# Redesigning a minibinder for an ESAT-6-like protein

The target was an ESAT-6-like protein from Oscillospiraceae.

Target sequence: MAQYSVTFQQIKSAMDTLNQLAGDFKNAVNNLESTEGQLCSMWEGEAKDTFDKAFKQDKVQMDNFYNAIIAYVHALEQILTKYQTTEAANTEIASTRNYQ

Starting binder: DKEDKKIIEILEEGLFIIELIMKPIFFNAGNRFRLFEKDSNPDPKIKKKMKKLIEKRKKIDETMFEMIEIMIKLNRALEDKKKKKKKDQ

Predicted complex (target, then binder):
């Protein structure tokens, strides 16, 4: 119990922090994209078009990173849910009387 | 034991996938901003906005590193508990 309790708490803390940071990351990427748009609106020419194309490619990769983090967080949630379900089942068995 | 091994494998696979994604992101971002700074535009408004963009990108990199560090620390903590359990046996 104490051993799994510490591991459970460490996984939950990491999951909660990663989820918060993923949200901060997504907001920061949106803000970066807005700033890039402002730059491109005041800038013209082939150099601007080349930069904008490269930025959009970088944006796709940042979106891929976000999706990978969200998938990782989701996997952690499933692991924690499995632990909680096991604990609930054990408690139910101990406290449930079988009338059948 | 079997559940602990399965958990560690999932976390290690996730971190490996994240690290694969990170290499292209860092390489592309560095090359794009460096090339653009090298070809410096004399217009002060564009230069100011470019500096702002570079600063925002640095903060995004910092957030990405924070998330990766959390993943590494979690994996290390699970490995350390596994080693301590074996030592106590």

All structures and binding outcomes here were predicted by computation, and none was measured.

## Trial 1: L74F, K81R

With L74F and K81R, the binder was predicted to bind about as well as the reference, the best design so far. Phe74 kept the target's Ile11 but traded Gln10 for Leu76, while Arg81 left target Val6 and only grazed Ser5. The starting design remained the reference.

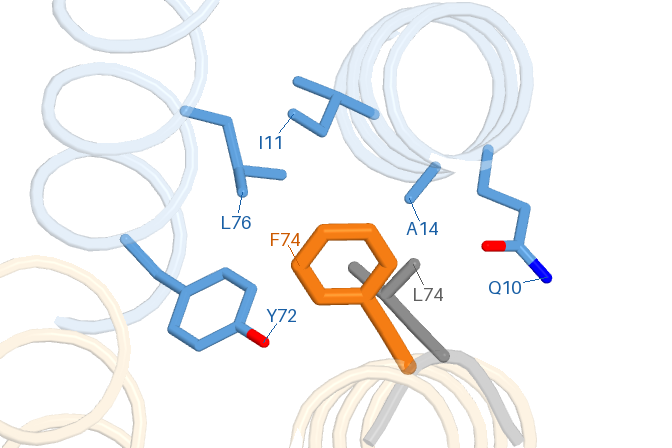
L74F, old side chain gray and new orange, with target Gln10, Ile11 and Leu76 in blue. Here and below, any dashes link polar atoms that lie close in one sampled model; some don't hold up in repeat predictions, and the text doesn't count them.

## Trial 2: L35Q, L53I

L35Q and L53I gave a likely better binder. Ile53 kept leucine's contacts with target Leu32, Thr35, Glu36 and Phe51 and added Leu39, perhaps because its branching suited this largely hydrophobic patch. Binder position 35 had no lasting contact before or after, though its contribution could not be excluded. Both substitutions were carried forward.

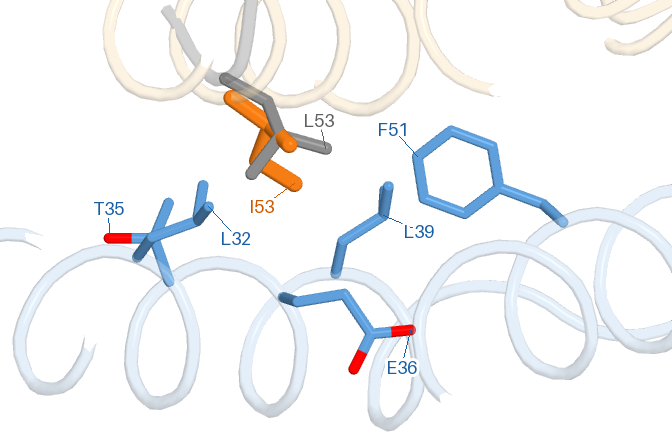
L53I with target Leu32, Thr35, Glu36, Leu39 and Phe51.

## Trial 3: G30R, K49L, K56L

Together, G30R, K49L and K56L were predicted to harm binding and were dropped. The binder's Lys49 had hydrogen-bonded to target Gln38, and its Lys56 to Asn31 and Thr35. The leucines still touched the target but could not make those bonds, a plausible cost. Arg30 lost glycine's faint contact with target Asp58.

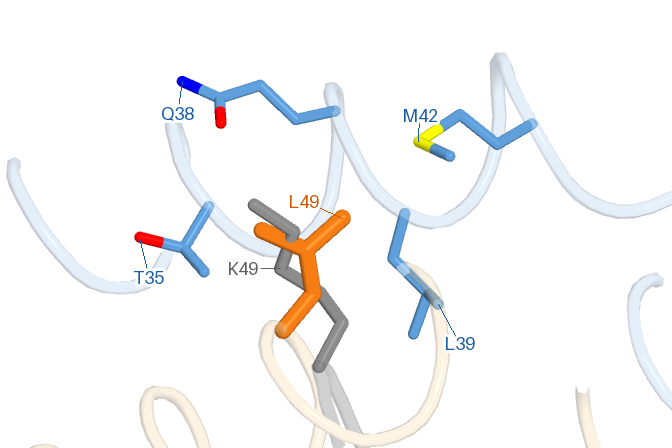
K49L with target Thr35, Gln38 and Leu39.

## Trial 4: F36Y, I53T, E66A

Swapping in F36Y, I53T and E66A weakened predicted binding, so the reference stood. Small, polar Thr53 only skimmed the patch that isoleucine had filled, Ala66 scarcely reached target Leu21, and Tyr36 kept target Phe51 but lost Thr50. Looser packing at any of these sites could have been responsible.

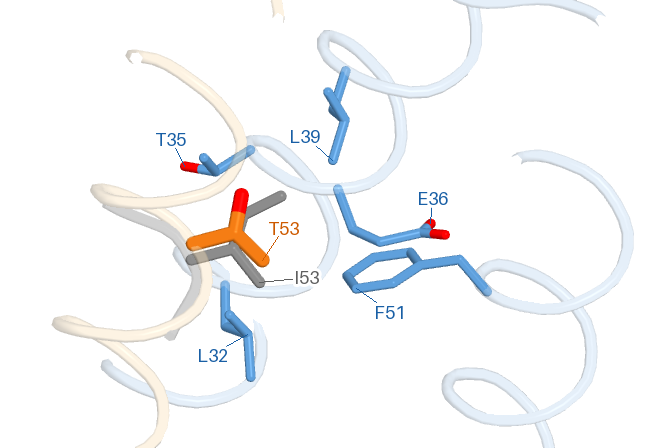
I53T with target Leu32, Leu39 and Phe51.

## Trial 5: A29Y, F36I

The computed verdict on A29Y and F36I was neutral, and neither was kept. Ile36 met target Thr50 and Phe51 as phenylalanine had, suggesting that a ring was unnecessary there. Tyr29 reached target Gln57 as well as Asp58, without evident benefit.

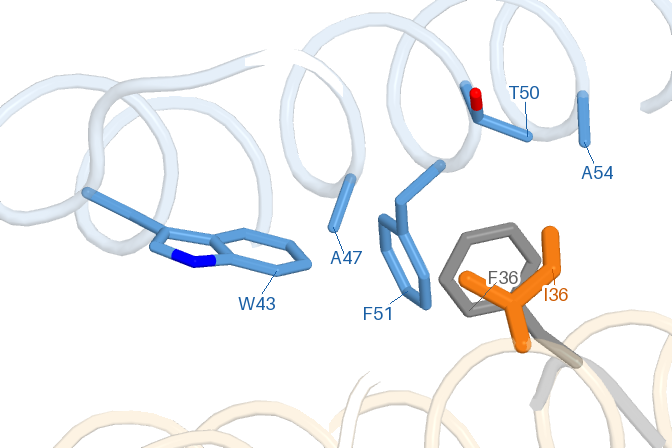
F36I with target Thr50 and Phe51.

## Trial 6: F33V, F36R, K56Q

With F33V, F36R and K56Q, the binder was expected to bind worse, and the reference held. Its Phe33 had rested against target Phe51, Ala54 and Phe55, whereas the shorter valine found no stable partner. That loss seemed the likeliest cause, since Arg36 retained target Thr50 and Phe51, and Gln56 still hydrogen-bonded to target Thr35 and to Asn31, through that residue's backbone.

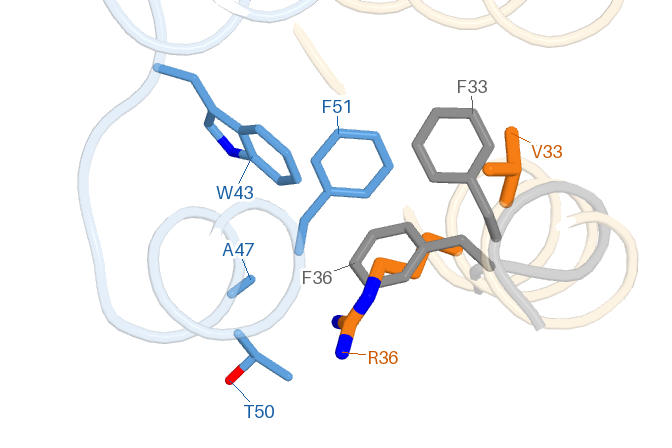
F36R and F33V near target Thr50 and Phe51, with the old binder overlaid on the new pose.

## Trial 7: N28Q, F36L

N28Q and F36L made a likely better binder, which became the reference. Leu36 stayed against target Phe51 but gave up Thr50, and binder position 28 remained without a regular partner. Nearby, the binder's Arg32 picked up target Ala54, but these small shifts did not clearly explain the gain.

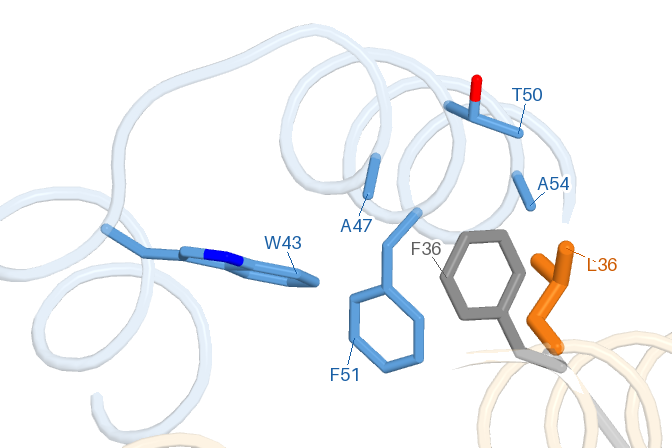
F36L with target Thr50, Phe51 and Ala54.

## Trial 8: F26N, P42V

Applied to this reference, F26N and P42V were predicted to be detrimental and were discarded. The binder's loop residue Phe26 had nestled against target Phe25, Gln61 and Met62, while Asn26 merely brushed Asp58 and Gln61. Val42 lost proline's light touch on target Trp43. Removing the hydrophobic ring probably mattered more.

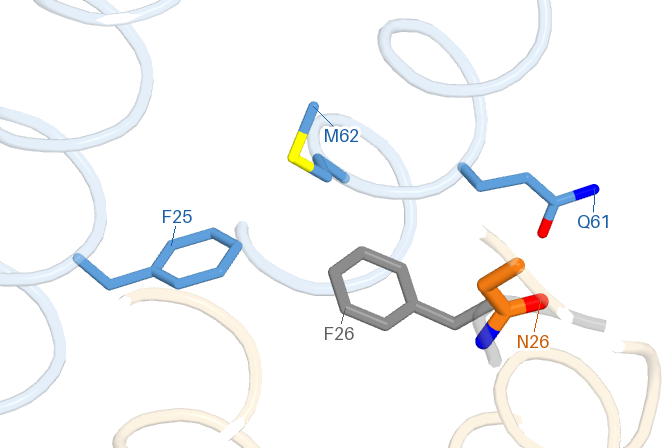
F26N with target Phe25, Gln61 and Met62.

## Trial 9: L11R, I46E

Introducing L11R and I46E left a weaker predicted binder, which was set aside. Arg11 largely lost leucine's contact with target Tyr72. Glu46 still lay against target Trp43 and gained a hydrogen bond to it, but abandoned Leu39 and Met42. Charged groups may have been poor replacements on these nonpolar surfaces.

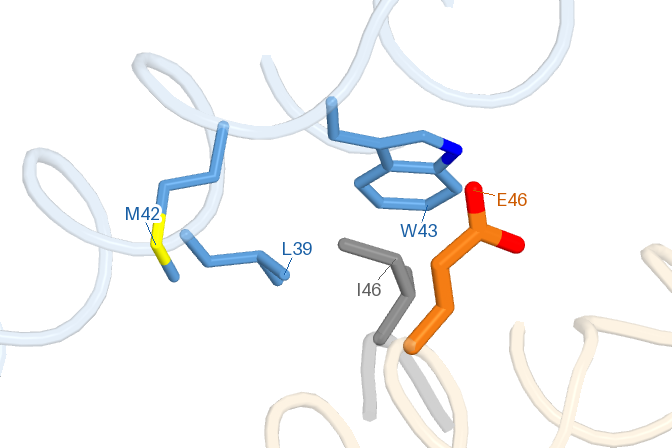
I46E with target Leu39, Met42 and Trp43.

## Trial 10: R57Y, I70K

For R57Y and I70K, the prediction was weaker binding, so neither stayed. Tyr57 added target Phe55 but replaced arginine's salt bridge to Asp58 with a hydrogen bond. Lys70 kept target Thr17 and Leu18 while losing Ala14. The extra aromatic contact apparently could not offset the losses.

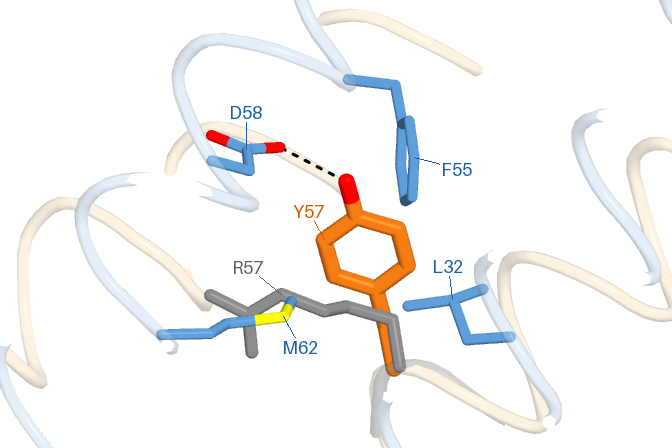
R57Y with target Leu32, Phe55, Asp58 and Met62.

## Trial 11: I7E, M64A

With I7E and M64A, the binder was expected to bind equally well, leaving the reference unchanged. Glu7 kept target Ile79, added Ala75 and Gln78, and formed a salt bridge with Lys82. Ala64 still touched target Phe65 despite its smaller size. Both substitutions may have been harmless, or their effects may have cancelled.

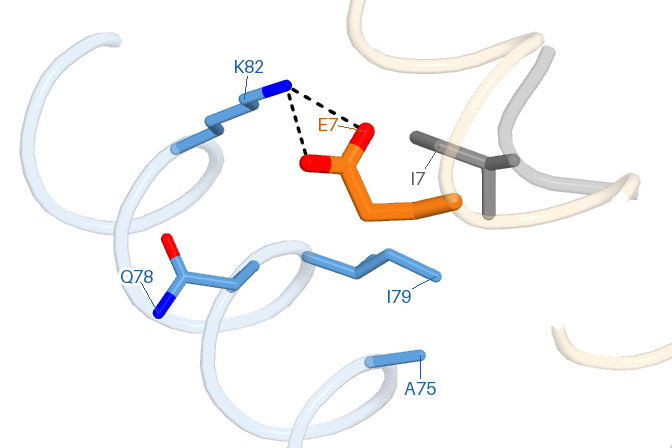
I7E with target Ala75, Gln78, Ile79 and Lys82, the old binder overlaid on the new pose.

## Trial 12: K45V, R57N

K45V and R57N produced a likely poorer binder and were dropped. Asn57 lost the salt bridge to target Asp58 and hardly reached Leu32 and Met62, whereas Val45 grazed target Met42 much as lysine had. The binder's Arg32 now paired with Asp58, hinting that Arg57 had offered useful packing as well as charge.

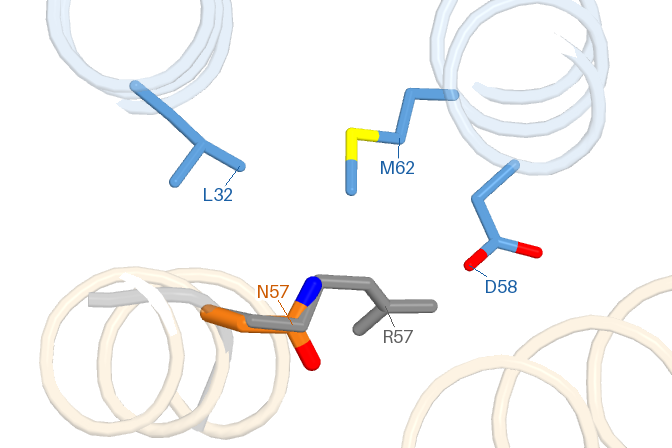
R57N with target Leu32, Asp58 and Met62.

## Trial 13: F26L, M64F

F26L and M64F were predicted to be neutral, and the reference stayed. Leu26 held target Gln61 and Met62 and exchanged Phe25 for Phe65, while Phe64 kept target Phe65 and picked up Phe25. The patch thus remained under hydrophobic cover, which may explain the tolerance.

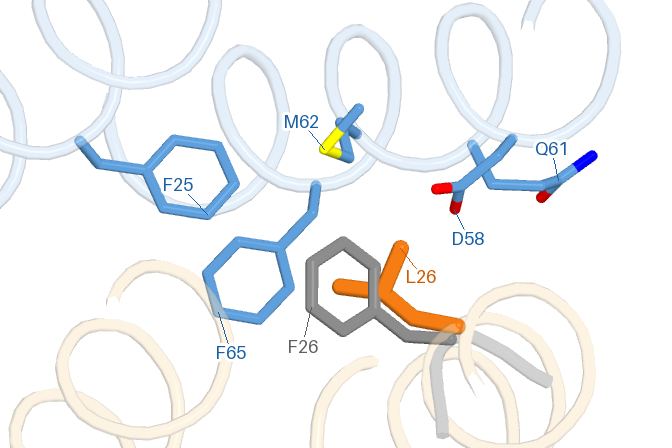
F26L with target Phe25, Gln61, Met62 and Phe65.

## Trial 14: I60M, K85R

Swapping in I60M and K85R left predicted binding about the same, and neither was adopted. Met60 retained target Phe25, Ala28 and Leu32 and traded Val29 for Met62, seemingly an even hydrophobic exchange. Binder position 85 made no persistent contact as either residue.

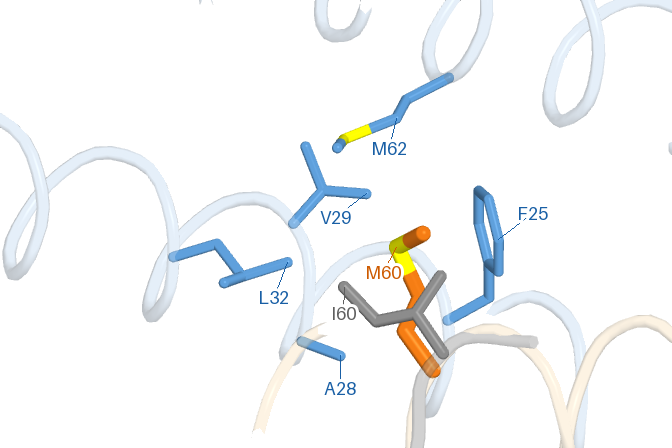
I60M with target Phe25, Ala28, Val29, Leu32 and Met62.

## Trial 15: F26E, I46E

The computed verdict on F26E and I46E was destabilizing for binding, so the reference held. Glu26 gave up target Phe25, Gln61 and Met62 for a glancing contact with the like-charged Asp58. Glu46 again hydrogen-bonded to target Trp43 but lost Leu39 and Met42. The binder also shifted on the target, consistent with losing hydrophobic anchors.

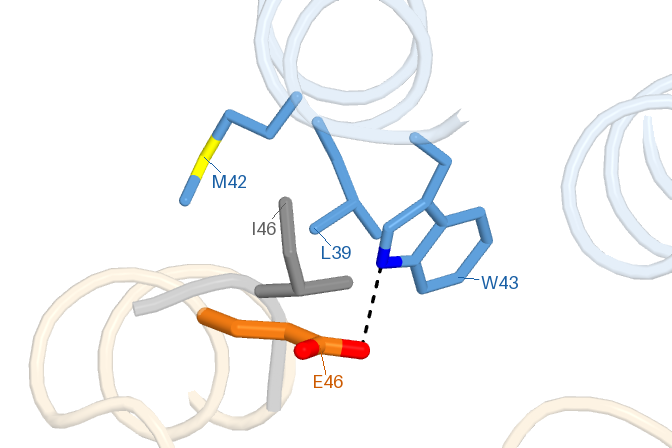
I46E beside target Leu39, Met42 and Trp43.

## Trial 16: M22A, I70Q, K81L

With M22A, I70Q and K81L, the binder was predicted to bind better and became the reference. Leu81 lost lysine's hydrogen bond to target Thr7 but lay against both Thr7 and Phe8. Ala22 kept target Phe65 while shedding Asn64 and Ala68, and Gln70 lost target Ala14.

Contacts along the binder's first helix also rearranged, with Lys6, Ile10 and Glu13 gaining target Ile79, Leu76 and Tyr72, respectively. A smaller residue 22 may have let that helix resettle, but no substitution was tested alone.

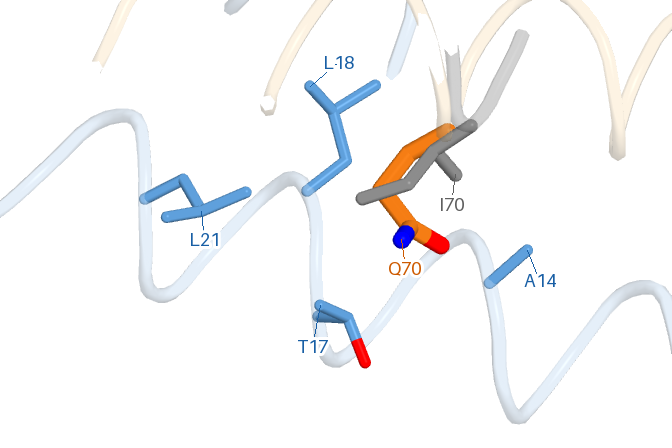
I70Q with target Ala14, Thr17 and Leu18.

## Trial 17: R57Y, L74I

R57Y and L74I gave a likely poorer binder and were discarded. Tyr57 again gained target Phe55 at the expense of the Asp58 salt bridge. Ile74 kept target Ala14, Tyr72 and Leu76 but lost Ile11 and Met15, so either substitution could have hurt.

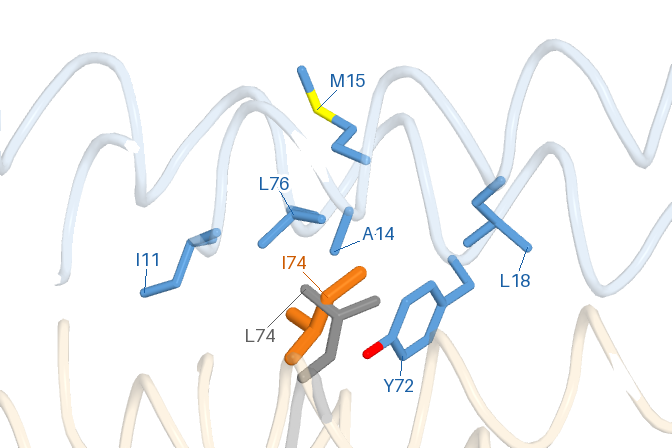
L74I with target Ile11, Ala14, Met15, Tyr72 and Leu76.

## Trial 18: T63I, K82F

Applied to the reference, T63I and K82F were predicted to be neutral and were not kept. Ile63 added target Leu21 and Asp24 to threonine's contact with Phe25, without apparent gain. Binder position 82 had no consistent partner before or after.

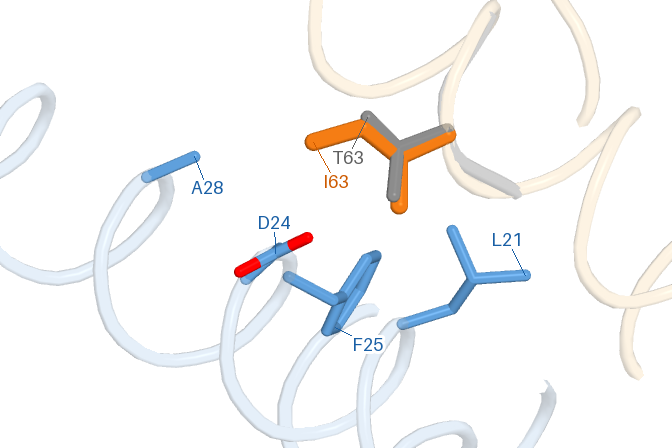
T63I with target Leu21, Asp24 and Phe25.

## What the predictions favor

The best design came from trial 16 and carried M22A, N28Q, L35Q, F36L, L53I, I70Q and K81L. It was predicted to bind far better than the start, with a confidently modelled interface.

Final binder: DKEDKKIIEILEEGLFIIELIAKPIFFQAGNRFRQLEKDSNPDPKIKKKMKKIIEKRKKIDETMFEMIEQMIKLNRALEDLKKKKKKDQ

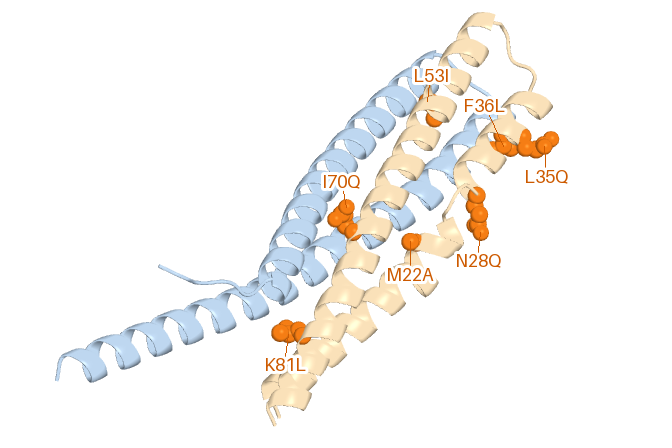
The final complex, target pale blue and binder pale orange, with substituted side chains as orange spheres.

The predictions favored a long hydrophobic face on the binder's third helix. Its Ile46, Met50 and Ile53 covered the target around Leu39, Trp43 and Phe51, its Ile60 and Met67 met target Phe25, and its Met71 and Leu74 met target Tyr72. Leu81 extended that face to target Phe8. Elsewhere on the binder, Ile10 lay against target Tyr72 and Leu76, and large nonpolar residues appeared preferable at 26 and 33, while leucine sufficed at 36.

The favored polar contacts were binder Arg57's salt bridge to target Asp58 and the hydrogen bonds from binder Lys49 and Lys56 to target Gln38, Asn31 and Thr35. Although substitutions always came in groups, the predictions argued against removing these bonds, placing glutamate at binder position 46, making 26 or 53 polar, or shrinking 33.